Side-chain changes in a nanobody designed against ribosomal protein bS16

The target is bS16, a protein of the small subunit of the bacterial ribosome, and the binder is a 123-residue nanobody. The structures here are models, so every effect on binding is a prediction and none is a measurement.

Target sequence: MVKLRLMRMGKTKQPTYRVVAADSRSPRNGRFIEIVGHYNPRTEPSEITIDNDKAVAWLQKGAQPTEVVEKLLKISGAWEQFTGAAS

Starting nanobody: QVQLVETGGGLVQAGGSLRLSCVASGGDSSIYLMGWFRQAPGKERDFVAGIDWIAGTTYYQDSVKGRFTISRDNAKNTVYLQMNSLKPEDTAVYYCKAESYSIGLPGKRYKVWGRGTLVTVSS

Predicted starting complex, target first:
């Protein structure tokens, strides 16, 4: 099963994140299939950069986003693109 | 429109404590990050502390770590800044900032600032 999840990057006191597609059996900070985006809460403004087309393609294949990633997809617009804008 | 209102500023002696509050109201926007900045006279606005509703991350400027604590009320769009062991160099106008997105306009993100609240720390 493929998940869309955060991969923590950066130093302990300076977290940044990648949004990745990964096999659910892979370690959280281990091997991943594809980078889908980036999240850095520390910049001004915060960096939320999602490749919406990649994200939607994974969702259409049945990838399951974590709750945290789902929030990022809602902010970027990928979630609405996937669901058809909440008809 | 989202509006931010800061409260809790005032005059306090060095070594004292204050608790700032920032309440967000109005608009259809969903807030995902809030923070505190401060501006002393003649200086640029400096980051103090931030908190998000995404990963639950808190982060602080080095000069305030261990003295200031940011927290939030999950049921409301409200953040607090507990300021302990205050020093005269903490004197500034403290501004609340929020980042939000519109549920009706996905992909659009907004930044809002409060009016500020003055904190004066006397020696």
């Amino acid at each position: 099963m493929v998940k869309l999840r955060l991969m923590r990057m950066g130093k302990t006191k300076q977290p940044t994140y990648r949004v990745v597609a990964a096999d659910s059996r892979s370690p959280r900070n281990g091997r991943f299939i594809e980078i889908v985006g980036h999240y850095n809460p520390r910049t001004e403004p915060s960096e939320i950069t999602i490749d919406n087309d990649k994200a939607v393609a994974w969702l259409q294949k049945g990838a399951q986003p974590t709750e945290v990633v789902e929030k990022l997809l809602k902010i970027s617009g990928a979630w609405e693109q996937f669901t058809g804008a909440a008809s | 429109q989202v509006q931010l209102v800061e409260t809790g500023g005032g005059l306090v002696q060095a070594g004292g404590s204050l608790r700032l509050s920032c309440v967000a109201s109005g608009g259809d926007s969903s807030i995902y990050l809030m923070g505190w900045f401060r501006q002393a006279p003649g200086k640029e606005r400096d980051f103090v502390a931030g908190i998000d509703w995404i990963a639950g991350t808190t982060y602080y400027q080095d000069s305030v770590k261990g003295r200031f604590t940011i927290s939030r009320d999950n049921a409301k769009n409200t953040v607090y800044l507990q300021m302990n062991s205050l020093k005269p160099e903490d004197t500034a106008v403290y501004y609340c900032k929020a980042e939000s997105y519109s549920i009706g306009l996905p992909g659009k993100r907004y930044k809002v600032w409060g009016r500020g609240t003055l904190v004066t720390v006397s020696s």

Residues are numbered sequentially along each chain, without an antibody numbering scheme. Those belonging to bS16 are always marked as the target's, and all others are the nanobody's.

The starting design covers a hydrophobic patch and the polar loop beside it. Y32 in CDR1 lies against target I48 and I75, while L33 rests on target P41. In CDR2, I54 meets target Y39, L72 and I75, and D52, T57 and Y59 form hydrogen bonds along the nearby surface. From CDR3, K97 and K111 make salt bridges with target E44, E99 and R109 hydrogen-bond to target S46, and Y101 lies across helical target residues K74 and I75.

Each variant is built on, and compared with, the best design so far, called the template.

Variant 1. L33Y in CDR1 with S100A in CDR3 is predicted to weaken binding. In the template, L33 touches target P41 and S100 has no lasting contact. The variant cannot be placed reliably on the target, so its new contacts are unknown. One substitution adds bulk at the interface and the other removes a hydroxyl that could help shape CDR3, but their effects cannot be separated. Neither is kept.

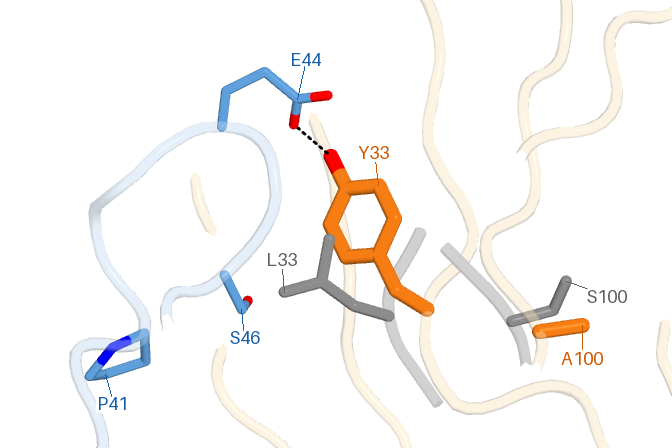
L33Y and S100A near target P41, E44 and S46, with old side chains in gray, new ones in orange and target residues in blue. Each close-up shows one of several predicted models, with close polar atoms joined by dashes; the description keeps to bonds found in a majority of the models.

Variant 2. Y32S, D52N and R109K together underperform badly in silico. Y32 and R109 both cover target I48 and I75, R109 also hydrogen-bonds to target S46, and D52 hydrogen-bonds to target Y39. Serine gives up the ring, asparagine the negative charge, and lysine the broad guanidinium group. No dependable pose emerges, and any of these losses could be responsible. The template stands.

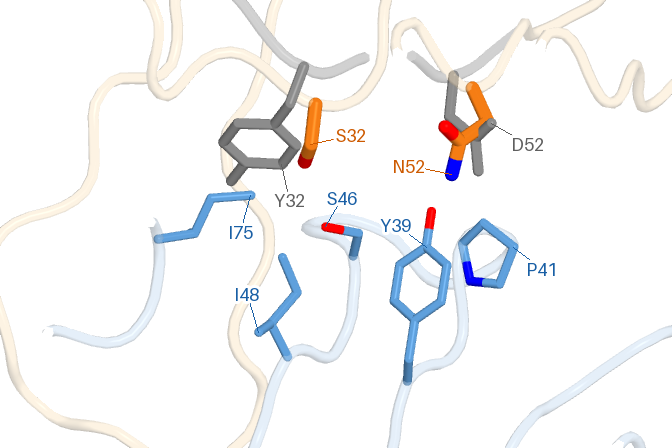
D52N and Y32S, overlaid on the template's pose, with target Y39, P41, S46, I48 and I75.

Variant 3. Y32F alone is predicted to be strongly deleterious and is dropped. Phenylalanine retains the ring that lies against target I48 and I75, yet the model no longer settles on a binding position. Only the hydroxyl is missing, which suggests that it matters, perhaps for the shape of the binding loops. The contacts do not explain this, since Y32 shows no hydrogen bond to the target.

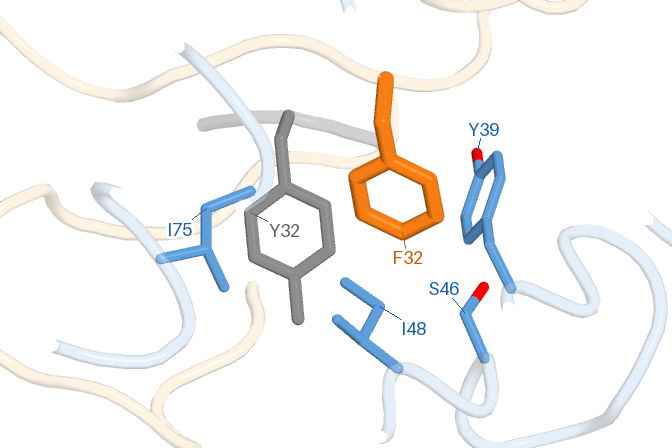
Y32F beside target Y39, S46, I48 and I75.

Variant 4. With L33K, A55L and K111Y, spread across the three CDRs, the nanobody is far more likely to bind, by the model. Where L33 only touched target P41, K33 hydrogen-bonds to the backbone of target P41 and T43 and to target S46, and forms a salt bridge with target E44. L55 extends alanine's contact with target Y17 to target Y39 and V68, plausibly burying more nonpolar surface. Y111 trades the lysine's salt bridge with target E44 for contact with the ring of target P45.

Elsewhere, framework F37 meets target E44 and R109 gains a hydrogen bond to the backbone of target I48, while D52, T57 and Y59 lose their hydrogen bonds. The credit belongs to the combination, which becomes the template.

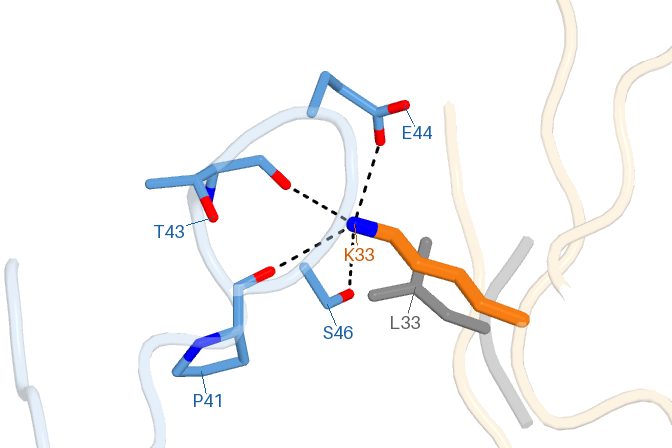
L33K with target P41, T43, E44 and S46.

Variant 5. R109G, in CDR3, is predicted to weaken binding sharply. The arginine hydrogen-bonds to the backbone of target I48 and leans on target I75, so it serves both polar and nonpolar parts of the site. Glycine removes that side chain and may also loosen the loop. The variant has no trustworthy pose, and R109 stays.

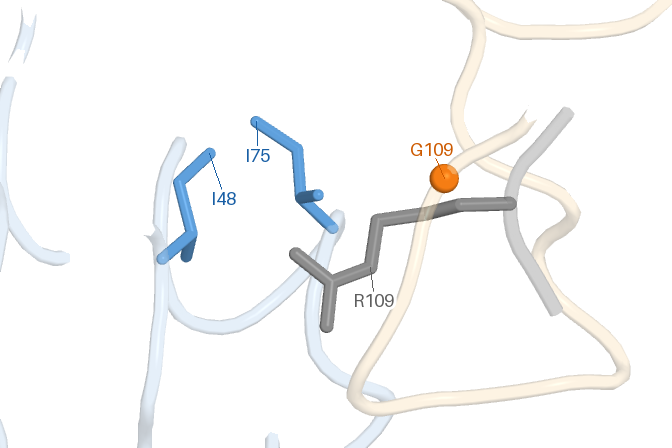
R109G, overlaid on the template's pose, with target I48 and I75.

Variant 6. Pairing K33N with Y101E makes binding much less likely, by the model. Asparagine is shorter than K33 and cannot make its salt bridge with target E44. Glutamate puts a charge where the Y101 ring covers target K74 and I75, which may suit the lysine but is a poor match for the isoleucine. With no reliable complex to inspect, the cause remains open, and both are discarded.

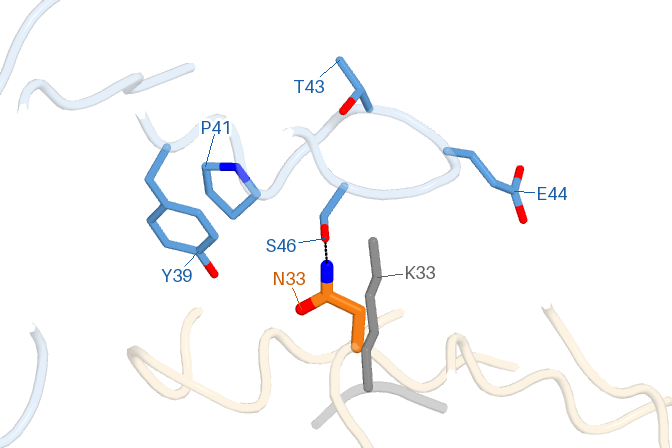
K33N with target Y39, P41, T43, E44 and S46.

Variant 7. The combination of Y32S, E99N and G107K is predicted to be highly deleterious. It removes the ring over target I48 and I75, shortens the glutamate that hydrogen-bonds to target S46, and adds a long, charged side chain where G107 only grazes target I75, S76 and G77. The model finds no convincing placement. Position 32 is already known to be sensitive, so little can be concluded about the other two. None is carried forward.

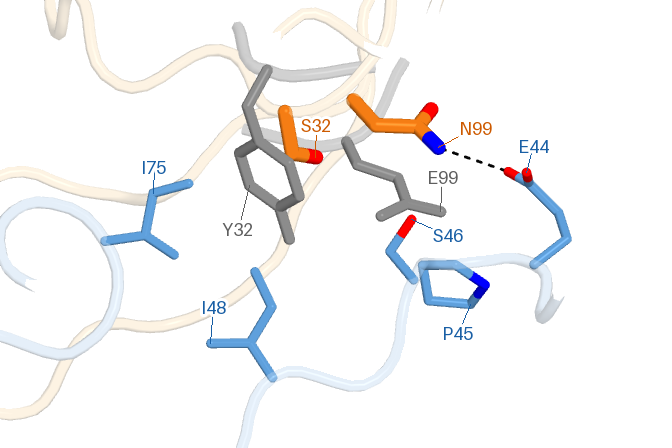
E99N and Y32S with target E44, P45, S46, I48 and I75.

Variant 8. P106I, in CDR3, is predicted to be neutral. Proline rests against target E80, whereas isoleucine rests against target G77. One peripheral contact replaces another, suggesting that neither the proline's rigidity nor its particular partner is essential. The template keeps P106.

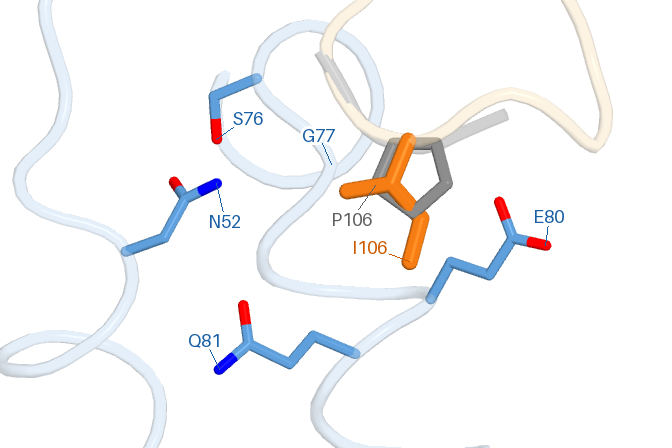
P106I near target N52, S76, G77, E80 and Q81.

Variant 9. Y32L, D52Y and G104R jointly underperform the template by a wide margin in silico. L32 still touches target I48 and I75. Y52 reaches target P41 and R42, where aspartate only brushed target Y39, and position 104 has no stable contact before or after. Some neighbors gain contacts, including I54 with target K71, but the hydrogen bonds from K33 to target S46 and from the W53 backbone to target K71 disappear, as does F37's contact with target E44. The interface appears to shift unfavorably, and the set is dropped.

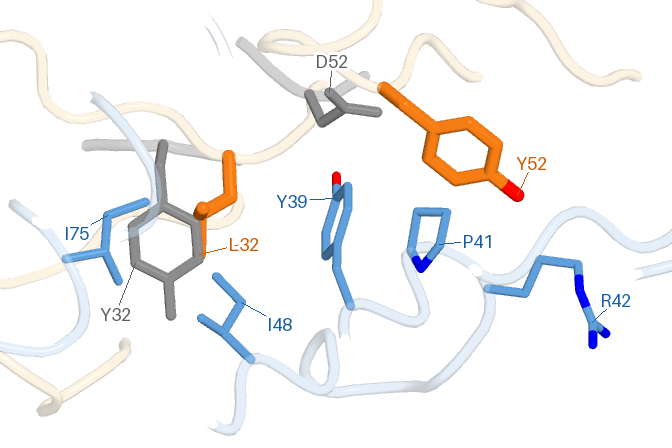
Y32L and D52Y with target Y39, P41, R42, I48 and I75.

Variant 10. A large weakening of binding is predicted for E99G. In the template, this CDR3 glutamate lies against target P45 and hydrogen-bonds to both the side chain and backbone of target S46. Glycine keeps none of this. Y59 also leaves target P41, although D52 regains its hydrogen bond to target Y39. E99 sits near the like-charged target E44, but its contacts seem to outweigh any repulsion, and it is retained.

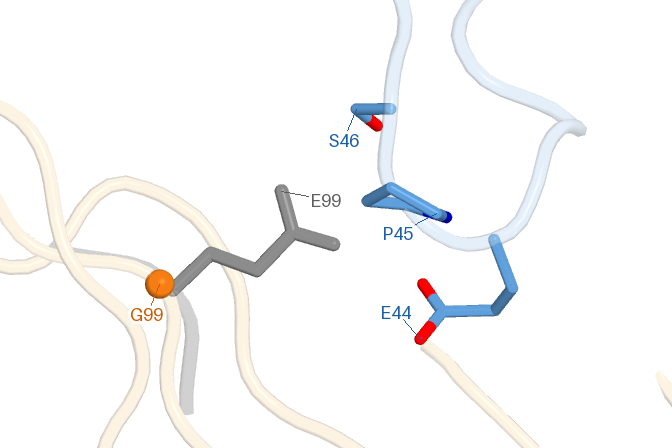
E99G with target E44, P45 and S46.

Variant 11. Y59V in CDR2 with I103S in CDR3 performs about as well as the template in silico. Valine keeps the tyrosine's contact with target R42 but loses target P41, and position 103 only skims target E80 either way. T57 moves against target P41, R109 meets target I48, and D52 hydrogen-bonds to target Y39. Meanwhile, K33 loses its hydrogen bond to target P41 and E99 its bond to the target S46 side chain. These shifts may offset each other, and the template is unchanged.

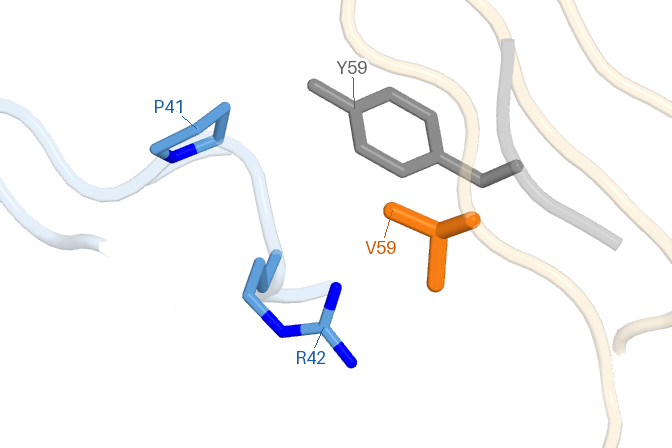
Y59V beside target P41 and R42.

Variant 12. Y101F leaves predicted binding essentially unchanged. Phenylalanine covers target K74 and I75 just as tyrosine does, so the ring appears sufficient. Compare Y32F: the same chemical change has very different consequences at two positions that both touch target I75. Y101 stays.

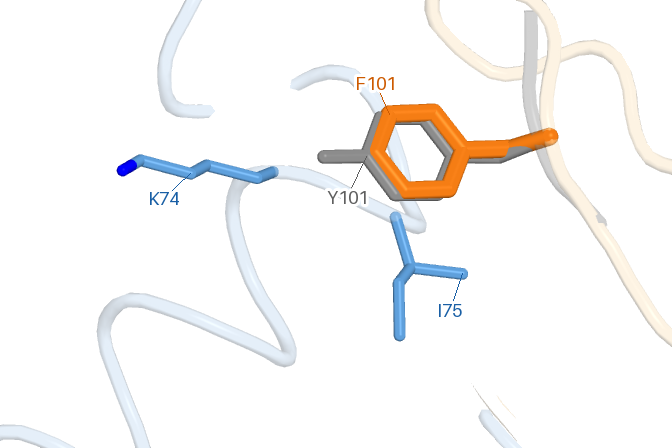
Y101F against target K74 and I75.

Variant 13. Y32L with I54L is far less likely to bind, by the model. L32 again preserves contact with target I48 and I75. In CDR2, L54 keeps target Y39 and L72 but exchanges target I75 for target V68 and K71. R109's hydrogen bond moves from the backbone of target I48 to that of target S46, W53 and F37 lose their contacts with target K71 and E44, and D52 bonds to target Y39. Leucine's different branching may disturb the fit at position 54, but losing Y32 could be enough. Neither is adopted.

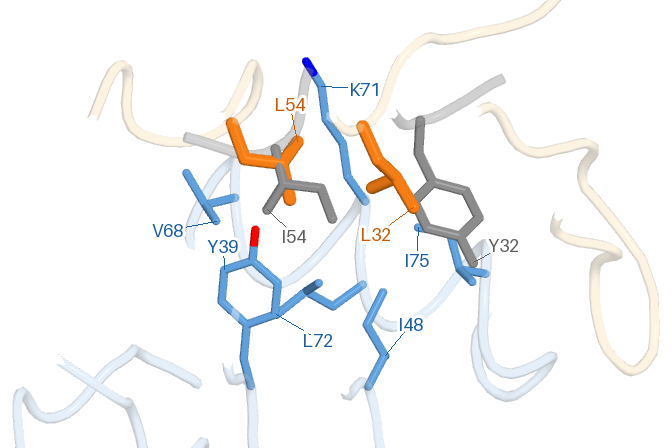
I54L and Y32L with target Y39, I48, V68, K71, L72 and I75.

Variant 14. T57A, in CDR2, is predicted to be beneficial. T57 no longer has a persistent target contact in this template, and alanine makes none either. The only visible gain is that R109 settles against target I48. A smaller side chain may let the loop seat more comfortably, though the contacts offer no direct explanation. This variant becomes the template.

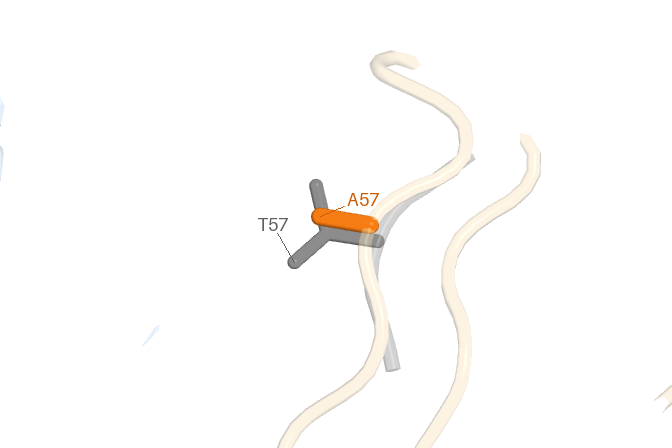
T57A, with no target residue near enough to be drawn.

Variant 15. K33Y with G56D outperforms the template in silico. K33, which here hydrogen-bonds to target S46 and the backbone of target P41, gives way to a tyrosine that only brushes them. In CDR2, G56 has no steady partner, while D56 lightly touches target K71. Attraction between those opposite charges could help, but no salt bridge appears, and the contacts do not account for the gain. Y33 was also part of variant 1, so its effect probably depends on the surrounding substitutions. Both changes enter the template.

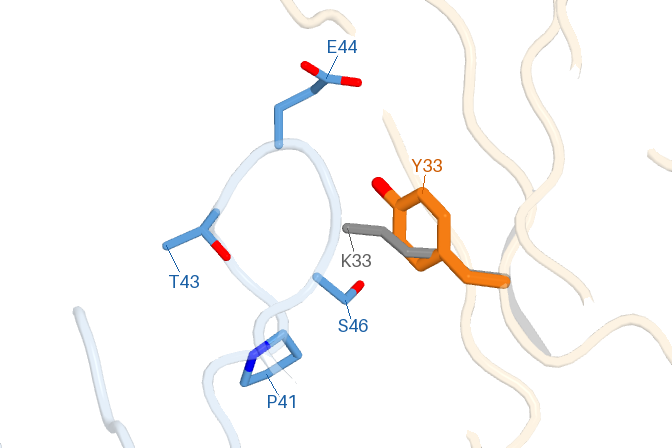
K33Y with target P41, T43, E44 and S46.

Variant 16. The model finds L55I with I103L neutral for binding. Isoleucine meets the same target Y17, Y39 and V68 as leucine, and position 103 has no regular contact in either form. The pocket around position 55 seems to accept either branching pattern at this size. The template is kept.

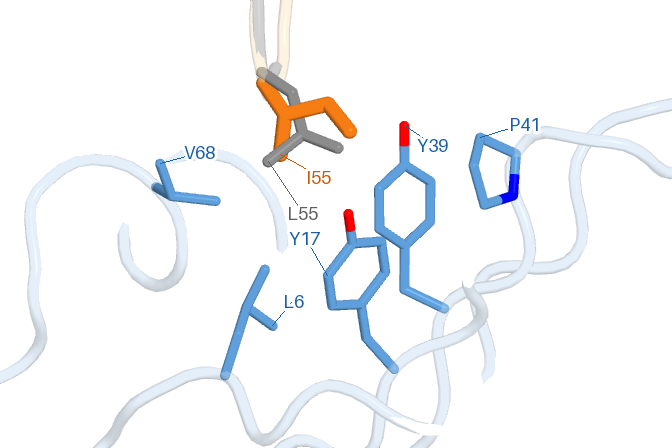
L55I among target L6, Y17, Y39, P41 and V68.

Variant 17. Y32D, D56V and Y111F are together predicted to weaken binding severely. Aspartate brings a charge to the spot facing hydrophobic target I48 and I75, valine removes the charge near target K71, and phenylalanine removes the hydroxyl from the ring over target P45. No credible pose remains. Y32D is the likeliest cause, given the other results at that position, but it is not tested alone. The set is discarded.

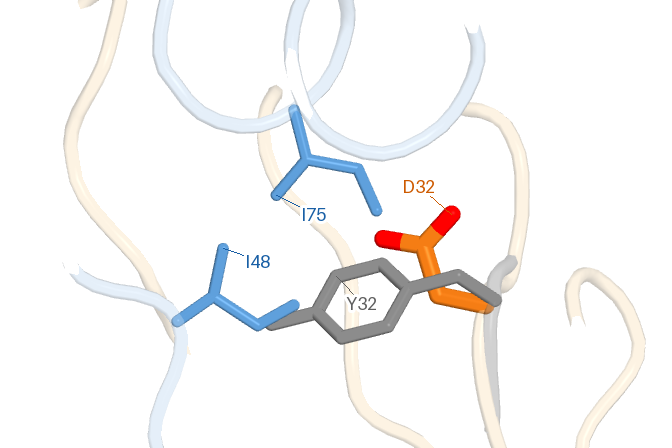
Y32D, overlaid on the template's pose, with target I48 and I75.

The best design overall is variant 15, which differs from the start by L33Y, A55L, G56D, T57A and K111Y. The model places it on the target with confidence and rates it far more likely to bind than the starting nanobody.

Final nanobody: QVQLVETGGGLVQAGGSLRLSCVASGGDSSIYYMGWFRQAPGKERDFVAGIDWILDATYYQDSVKGRFTISRDNAKNTVYLQMNSLKPEDTAVYYCKAESYSIGLPGKRYYVWGRGTLVTVSS

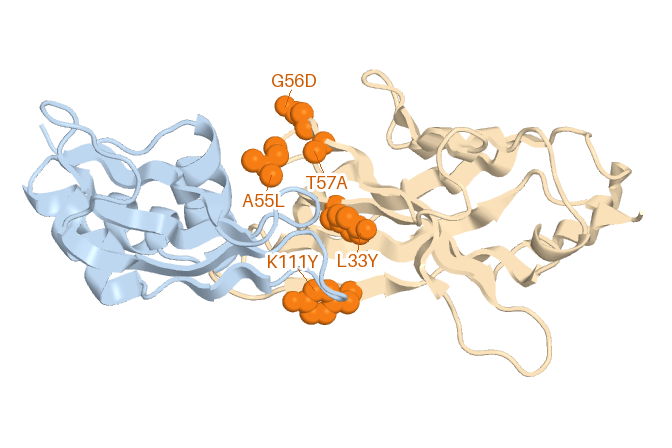
The whole final complex, with the target in pale blue, the nanobody in pale orange and side chains that differ from the start as orange spheres.

Against bS16, the predictions favor thorough coverage of the hydrophobic surface around target I48 and I75. Position 32 needs tyrosine: every variant that replaces it fares far worse, even with phenylalanine alone. Position 101 accepts either tyrosine or phenylalanine, and R109 supplies both nonpolar contact and a hydrogen bond to the target backbone. In CDR2, the favored designs keep I54 against target Y39, L72 and I75, with leucine or isoleucine at position 55 over target Y17, Y39 and V68.

Along the target loop from P41 to S46, the predictions favor E99 for its hydrogen bonds to target S46. The final design also pairs K97 with target E44, a contact never tested by substitution, and lays Y111 on target P45. Position 33 can be lysine or tyrosine in a suitable setting, alanine is preferred to threonine at 57, and positions 59, 103 and 106 appear tolerant. The clearest things to avoid are replacing Y32 and stripping the side chain from E99 or R109.